Interviewer: The binder covers a mostly helical surface, mixing hydrophobic and charged side chains, on an LprI-like lysozyme inhibitor domain protein from an unclassified Caulobacter.

The target, possibly one domain of that protein, is MEQVQCFAGSRVAEDARLNRVYKALMARLKPAQRLALRDEQRAWIKDRDAACLPYYDETQYGQQGKVDGEECIIDRTILRANALARIGRR

The starting nanobody, numbered sequentially, is EVQLQASGGGLVQPGGSLRLSCAASGITYDIFEMSWYRQAPGKQREVVATIVGATLAFYQDSVEGRFTISRDMAKNTVYLQMNSLKPEDTAVYFCNAIEYTLRQRDYWGQGTQVTVSS

Co-folded model of the target and the binder:
């Protein structure tokens, strides 16, 4: 319980960072690039959820699955924000 | 270990076209982006075009409108279609891939020579 609550704070912080990096990059892009980035980000969200949400199935992973699911989402969110930030520094 | 094999260079006249290919093998992690760089004699290596995912493309100003980067996700291959070639485009062209991990390792292919000359 407390471990999951600790990850919830990190998830909020990392979601916020991803959103900031995404908005900053969008502001620099041409119209066609904005559409491409929007579509890539939508696909990334689907891929993240497909990879991470199965961990929340208690019949398969028990209560530990919630911890693994949060770590999965947080790790993937960090990777995405770092990758978008790399593009933005160009 | 990721290995990149670039091909498609050659000698063409000004106004001509070439298509470069770069096939990635040994992939154990997702590849976040692939790029083409070029290096002319006496100059620093510079990015020419980058593709992120399947569709998000960026171009150096001097090639925009003439060059098109694309990627076949199933074949893990990136292409550079180069049209309206100019003598200034003469360089060794290198492909680059960045793995989608926290380390963000770069992988480089061997260069392929492009020469635009009458």
């Amino acid at each position: 319980m407390e471990q999951v609550q600790c990850f919830a704070g990190s998830r909020v912080a990392e979601d916020a960072r991803l959103n900031r990096v995404y908005k900053a990059l969008m502001a620099r892009l041409k119209p066609a690039q904005r559409l491409a980035l929007r579509d890539e980000q939508r696909a990334w969200i689907k891929d993240r959820d497909a990879a991470c949400l199965p961990y929340y199935d208690e019949t398969q992973y028990g209560q530990q699955g919630k911890v693994d699911g949060e770590e999965c989402i947080i790790d993937r969110t960090i990777l995405r924000a770092n990758a978008l930030a790399r593009i933005g520094r160009r | 270990e990721v290995q990149l094999q670039a091909s498609g260079g050659g000698l063409v006249q000004p106004g001509g076209s070439l298509r470069l290919s770069c096939a990635a093998s040994g992939i154990t992690y997702d590849i976040f982006e692939m790029s083409w760089y070029r290096q002319a004699p006496g100059k620093q290596r510079e990015v020419v075009a980058t593709i992120v995912g399947a569709t998000l493309a960026f171009y150096q100003d001097s090639v925009e409108g003439r060059f098109t980067i694309s990627r076949d996700m199933a074949k893990n291959t990136v292409y550079l279609q180069m049209n309206s070639l100019k003598p200034e485009d003469t360089a060794v062209y290198f492909c680059n891939a960045i793995e989608y991990t926290l380390r963000q390792r770069d992988y480089w292919g061997q260069g392929t020579q492009v020469t635009v000359s009458s």

How do they meet?

Designer: The binder's CDR2 lies along the target's Leu29, Gln33, Ala36, Leu37, Glu40 and Ile87. CDR1 reaches the target's Ala83, Ile87 and Arg90, and CDR3 its Trp44, Leu79, Arg80 and Arg86. All structures and outcomes here are computed, with no experimental confirmation. Each variant is built on and compared with the template, the best design so far.

Interviewer: How is predicted binding affected by asparagine in place of the binder's Phe58?

Designer: Negatively. This CDR2 ring rests against the target's Leu29, Gln33 and Ile87, while the variant has no reliable pose. A small polar amide is probably a poor cover for that largely hydrophobic patch.

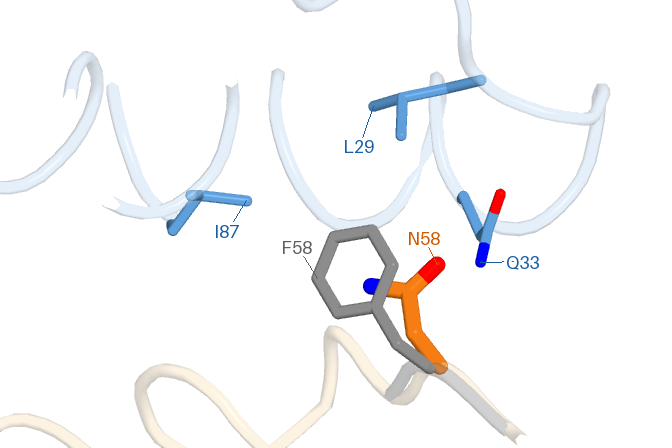
Asparagine in place of Phe58, overlaid on the template pose near Leu29, Gln33 and Ile87, with the old side chain gray, the new orange and target residues blue. Only one of the repeated predictions is pictured each time, with dashes for its possible hydrogen bonds; the text goes by what most predictions agree on, which may be fewer bonds.

Interviewer: Does threonine in place of Phe58 give the target a stronger predicted partner?

Designer: No, a weaker one, again without a dependable pose. Threonine has a methyl group, but is presumably too short to span the target's Leu29 and Ile87.

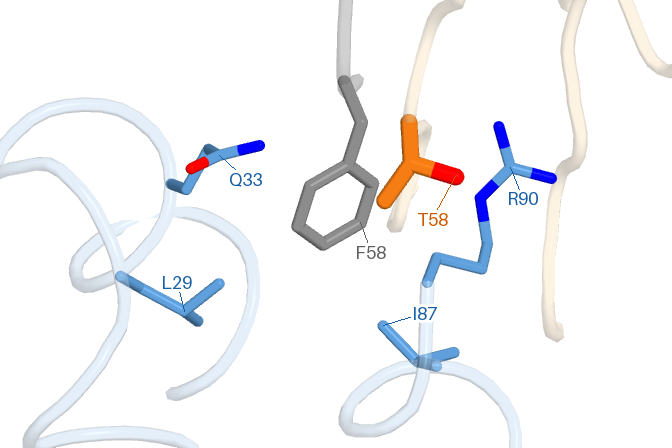
Threonine in place of Phe58, with the target's Leu29, Gln33, Ile87 and Arg90.

Interviewer: How does the computed favourability of binding respond to threonine in place of Ala57 and isoleucine in place of Leu102?

Designer: It goes up, and this becomes the template. Position 57 in CDR2 keeps its backbone hydrogen bond to the target's Gln33, and position 102 in CDR3 stays against the target's Leu79. Both new residues branch near the backbone and may steady their loops, but the contacts neither explain the gain nor assign it to either edit.

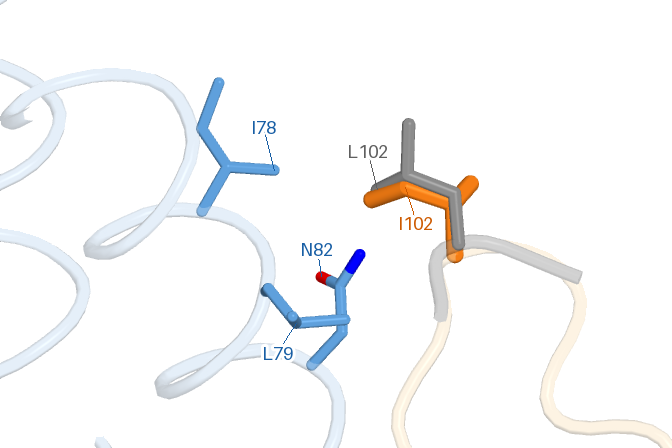
Isoleucine in place of Leu102, with the target's Ile78, Leu79 and Asn82.

Interviewer: What is the expected outcome of histidine in place of Thr57, isoleucine in place of Thr101 and valine in place of Ile102?

Designer: Probably much diminished binding, with no trustworthy pose. In the template, Thr57 bonds to the target's Gln33, while Thr101 grazes its Leu79 and Ile102 leans on it. Added bulk at 57 or 101, or shorter reach at 102, could each be responsible.

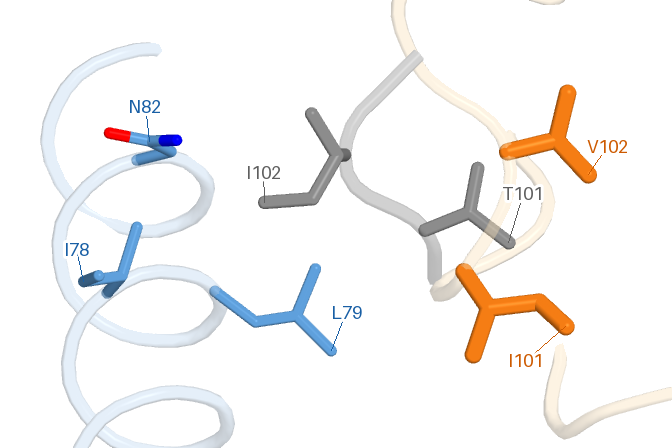
Valine in place of Ile102 and isoleucine in place of Thr101, overlaid on the template pose near the target's Ile78, Leu79 and Asn82.

Interviewer: How is modelled binding affected by tyrosine in place of Phe58?

Designer: Very negatively, and the pose becomes uncertain. Tyrosine adds only a hydroxyl, so an aromatic ring alone is not enough. The spot by the target's Leu29, Gln33 and Ile87 may lack room or a bonding partner for that group.

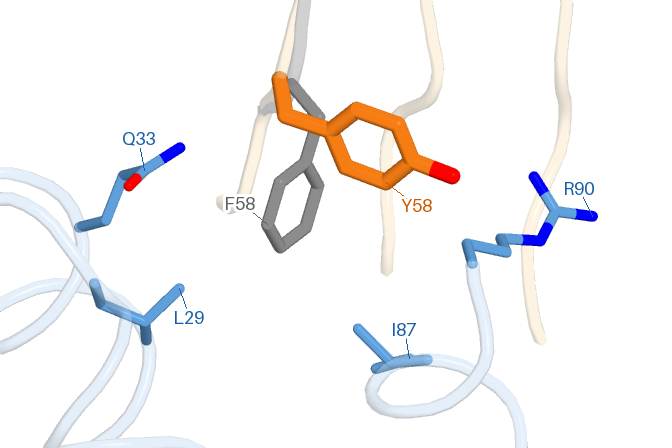
Tyrosine in place of Phe58, overlaid on the template pose near the target's Leu29, Gln33, Ile87 and Arg90.

Interviewer: Does valine in place of Ile98 make a stronger predicted partner?

Designer: Yes, a stronger one, and Val98 is carried forward. Both residues sit in CDR3 against the target's Arg86, whose hydrocarbon stem suits a nonpolar neighbour. Being one carbon smaller may ease the fit, though the unchanged contact doesn't establish that.

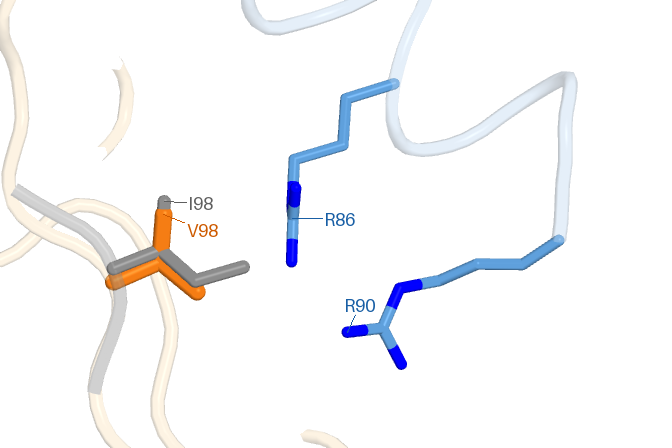
Valine in place of Ile98, with the target's Arg86 and Arg90.

Interviewer: What happens to computed favourability with leucine in place of Ser35, isoleucine in place of Thr55 and isoleucine in place of Phe58?

Designer: It drops sharply. Leu35 presses on the target's Arg90, which serine only brushes. Ile55 touches the target's Ala36 and Glu40 but loses threonine's hydrogen bonds to Glu40, and Ile58 retains only the target's Leu29. Elsewhere, the binder's Gln104 meets the target's Asn82, and its Asp106 regains a salt bridge to Arg86 that the template has lost. The losses in CDR2 plausibly outweigh these gains.

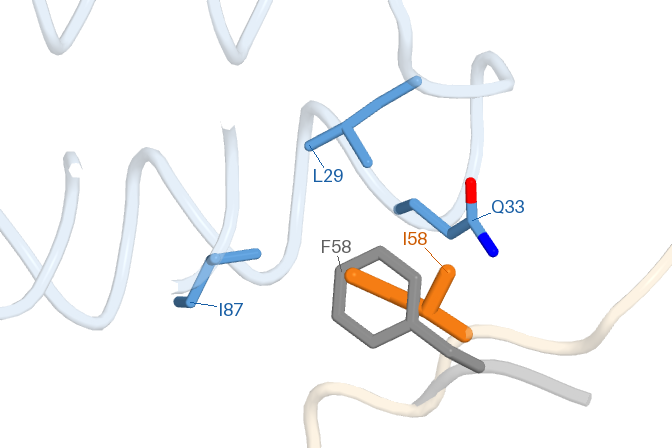
Isoleucine in place of Phe58, with the target's Leu29, Gln33 and Ile87.

Interviewer: What outcome is expected from isoleucine in place of Thr28?

Designer: Probably much weaker binding. Neither residue at this CDR1 position makes lasting contact with the target. The binder's Gln104 leaves the target's Arg86 while Asp106 pairs with it, which hardly explains so large a drop. An indirect effect on loop shape is possible.

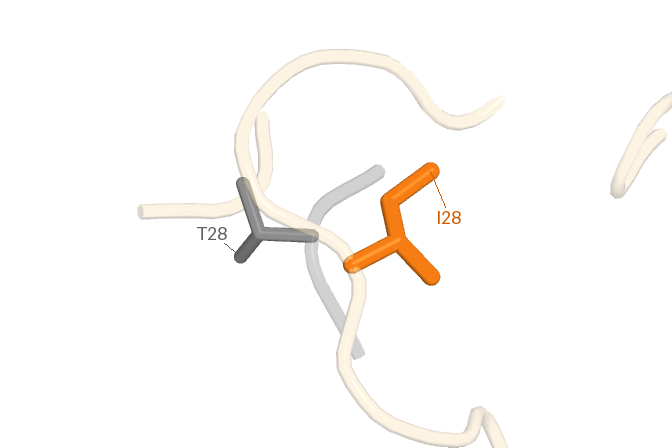
Isoleucine in place of Thr28, with no target residue close enough to draw.

Interviewer: How is predicted binding affected by glutamine in place of Thr50, histidine in place of Gly53 and arginine in place of Ala54?

Designer: Negatively. Within CDR2, His53 hydrogen bonds to the target's Glu40, which glycine only skims, and Arg54 keeps the backbone bond to it. Gln50, however, loses threonine's hydrogen bond to the target's Arg90 and merely brushes that residue and Ile87. That loss may matter, as may giving up a flexible glycine.

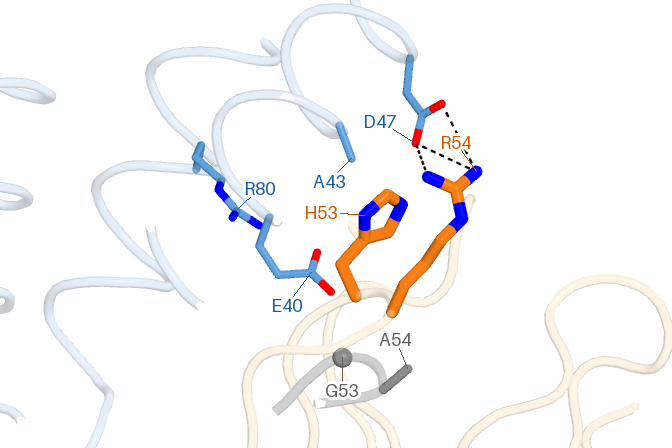
Histidine in place of Gly53 and arginine in place of Ala54, with the target's Glu40, Ala43, Asp47 and Arg80.

Interviewer: Do glutamate in place of Ser35, alanine in place of Val98 and alanine in place of Ile102 make a stronger predicted partner?

Designer: No, a far weaker one, with no settled pose. The alanines remove carbon that covers the target's Arg86 and Leu79. Glutamate could in principle pair with the target's Arg90, but might instead bury a charge. The effects can't be separated.

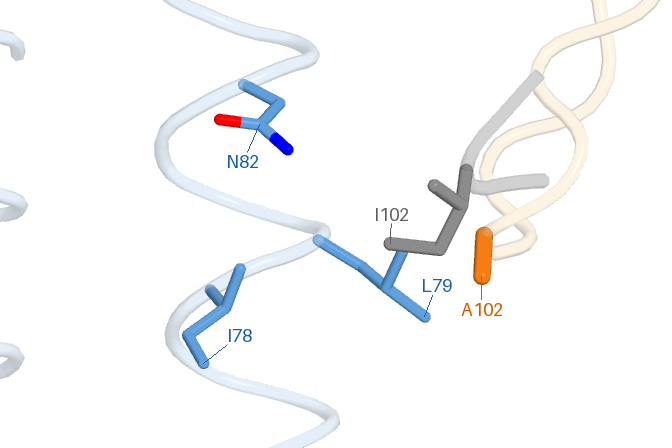
Alanine in place of Ile102, with the target's Ile78, Leu79 and Asn82.

Interviewer: How does computed favourability change with tyrosine in place of Ser35, aspartate in place of Ala54 and phenylalanine in place of Tyr100?

Designer: It falls steeply, and no pose is convincing. Tyr35 may crowd the target's Arg90, and Asp54 brings negative charge beside the target's Glu40. Tyr100 by now lies against the target's Leu79 and Ala83, which phenylalanine could also do, so I suspect the other edits without being able to isolate them.

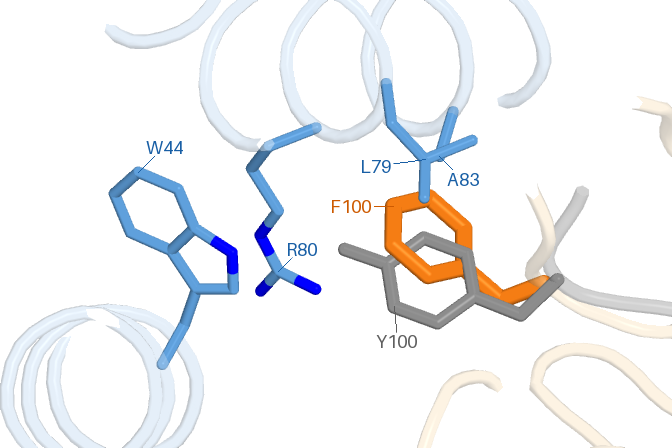
Phenylalanine in place of Tyr100, overlaid on the template pose near the target's Trp44, Leu79, Arg80 and Ala83.

Interviewer: What is expected from leucine in place of Phe32, serine in place of Thr50 and glutamate in place of Asp106?

Designer: Probably improved binding, and all three enter the template. In CDR1, Leu32 keeps the target's Ala83 but lets go of its Ile87. Ser50 preserves the hydrogen bond to the target's Arg90, which the binder's Phe58 now also touches. In CDR3, Glu106 forms a salt bridge with the target's Arg86, where aspartate has no stable contact. Longer reach may help, but the credit belongs to the set.

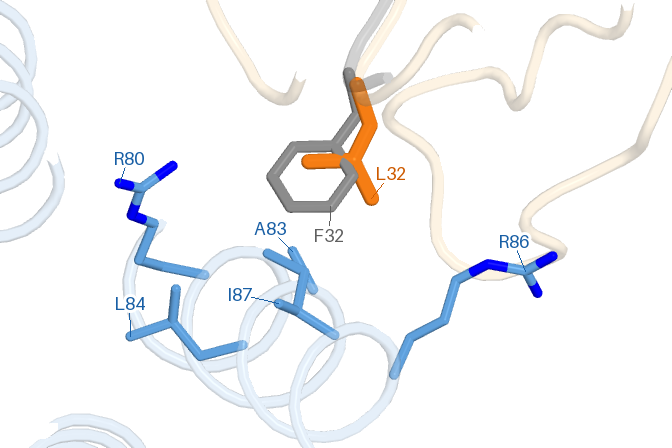
Leucine in place of Phe32, with the target's Arg80, Ala83, Leu84, Arg86 and Ile87.

Interviewer: How is modelled binding affected by threonine in place of Ser50 and leucine in place of Phe58?

Designer: Very negatively. Thr50 keeps the hydrogen bond to the target's Arg90 and also nestles against it. Leu58 loses Arg90 and only grazes the target's Leu29, Gln33 and Ile87. Since earlier templates accommodate Thr50, losing the broad ring is the likelier cause.

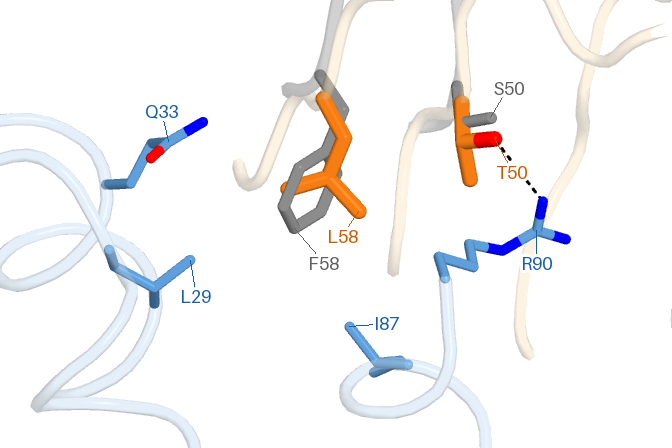
Leucine in place of Phe58 and threonine in place of Ser50, with the target's Leu29, Gln33, Ile87 and Arg90.

Interviewer: Does valine in place of Tyr100 make a stronger predicted partner?

Designer: No, a roughly equivalent one, so the template keeps tyrosine. Valine gives up the target's Ala83 but still meets its Leu79, suggesting that a modest hydrophobic contact suffices here.

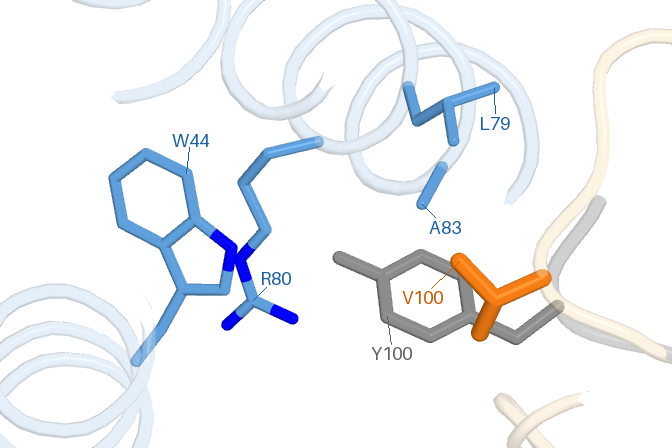
Valine in place of Tyr100, with the target's Trp44, Leu79, Arg80 and Ala83.

Interviewer: What happens to computed favourability with glutamate in place of Leu32 and serine in place of Phe58?

Designer: It goes down a long way, leaving no credible pose. Glutamate puts a charge where leucine meets the target's Ala83, and serine probably cannot cover the target's Leu29, Gln33, Ile87 and Arg90. Either could be costly.

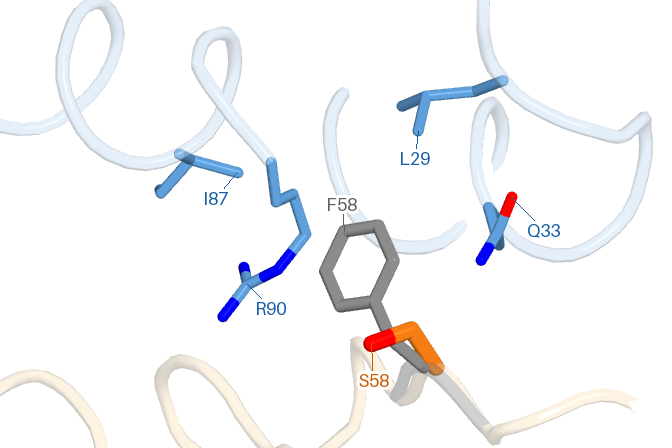
Serine in place of Phe58, overlaid on the template pose near the target's Leu29, Gln33, Ile87 and Arg90.

Interviewer: What is the expected outcome of isoleucine in place of Leu32, asparagine in place of Leu56 and proline in place of Ile102?

Designer: Probably greatly diminished binding, with the pose unresolved. Ile32 changes the shape facing the target's Ala83. Asn56 is polar where leucine fits against the target's Gln33, Ala36 and Leu37, and proline may bend CDR3 away from its Leu79. No single edit can be blamed.

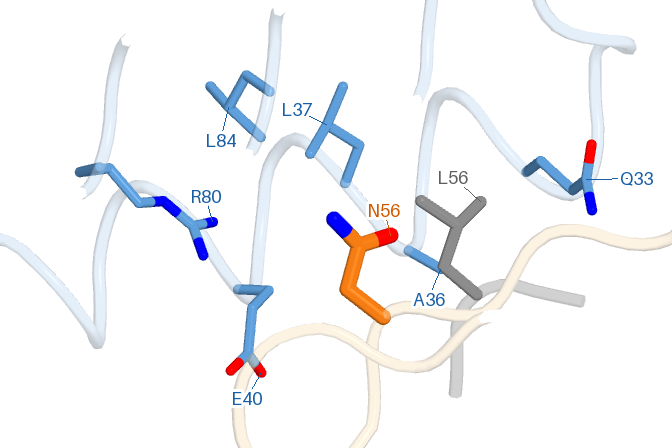
Asparagine in place of Leu56, with target residues including Gln33, Ala36, Leu37 and Glu40.

Interviewer: Which design comes out best overall?

Designer: The template carrying Leu32, Ser50, Thr57, Val98, Ile102 and Glu106. It has a confidently modelled interface and is predicted to bind far better than the start.

Its sequence is EVQLQASGGGLVQPGGSLRLSCAASGITYDILEMSWYRQAPGKQREVVASIVGATLTFYQDSVEGRFTISRDMAKNTVYLQMNSLKPEDTAVYFCNAVEYTIRQREYWGQGTQVTVSS

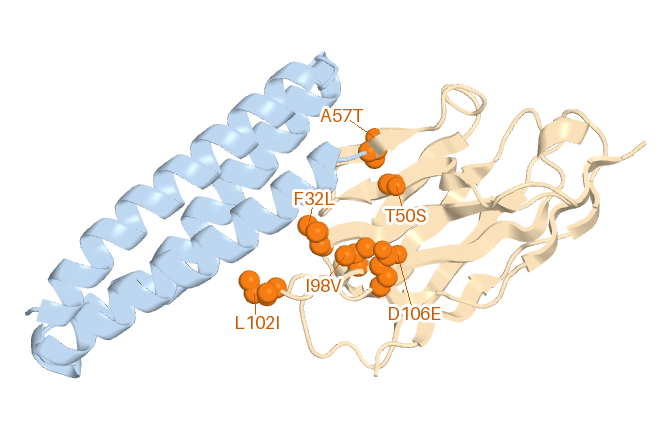
The whole final complex, with the target pale blue, the binder pale orange and side chains that differ from the start as orange spheres.

Interviewer: What does this target want from a binder?

Designer: The predictions most clearly favour phenylalanine at 58, against the target's Leu29, Gln33, Ile87 and Arg90. The favoured design also has nonpolar Leu56 by the target's Ala36 and Leu37, Val52 by its Ile87, Leu32 by its Ala83, Val98 by its Arg86 and Ile102 by its Leu79. Position 100 accepts tyrosine or valine.

Around these, it matches the target's polar groups. The binder's Ala54 backbone and Thr55 bond to Glu40, its Thr57 backbone to Gln33, its small Ser50 to Arg90 and its Gln104 to the backbone of Asn82. Acidic binder residues meet the target's positive charges: Glu33 with Arg86 and Arg90, Glu106 with Arg86, and framework Glu64 with Lys30.

The predictions argue against replacing Phe58, even with tyrosine, and against isoleucine at 28. Larger residues at 35, polar ones at 32 or 56, and shrinking Ile102 also look unfavourable, though that evidence comes only from combined edits.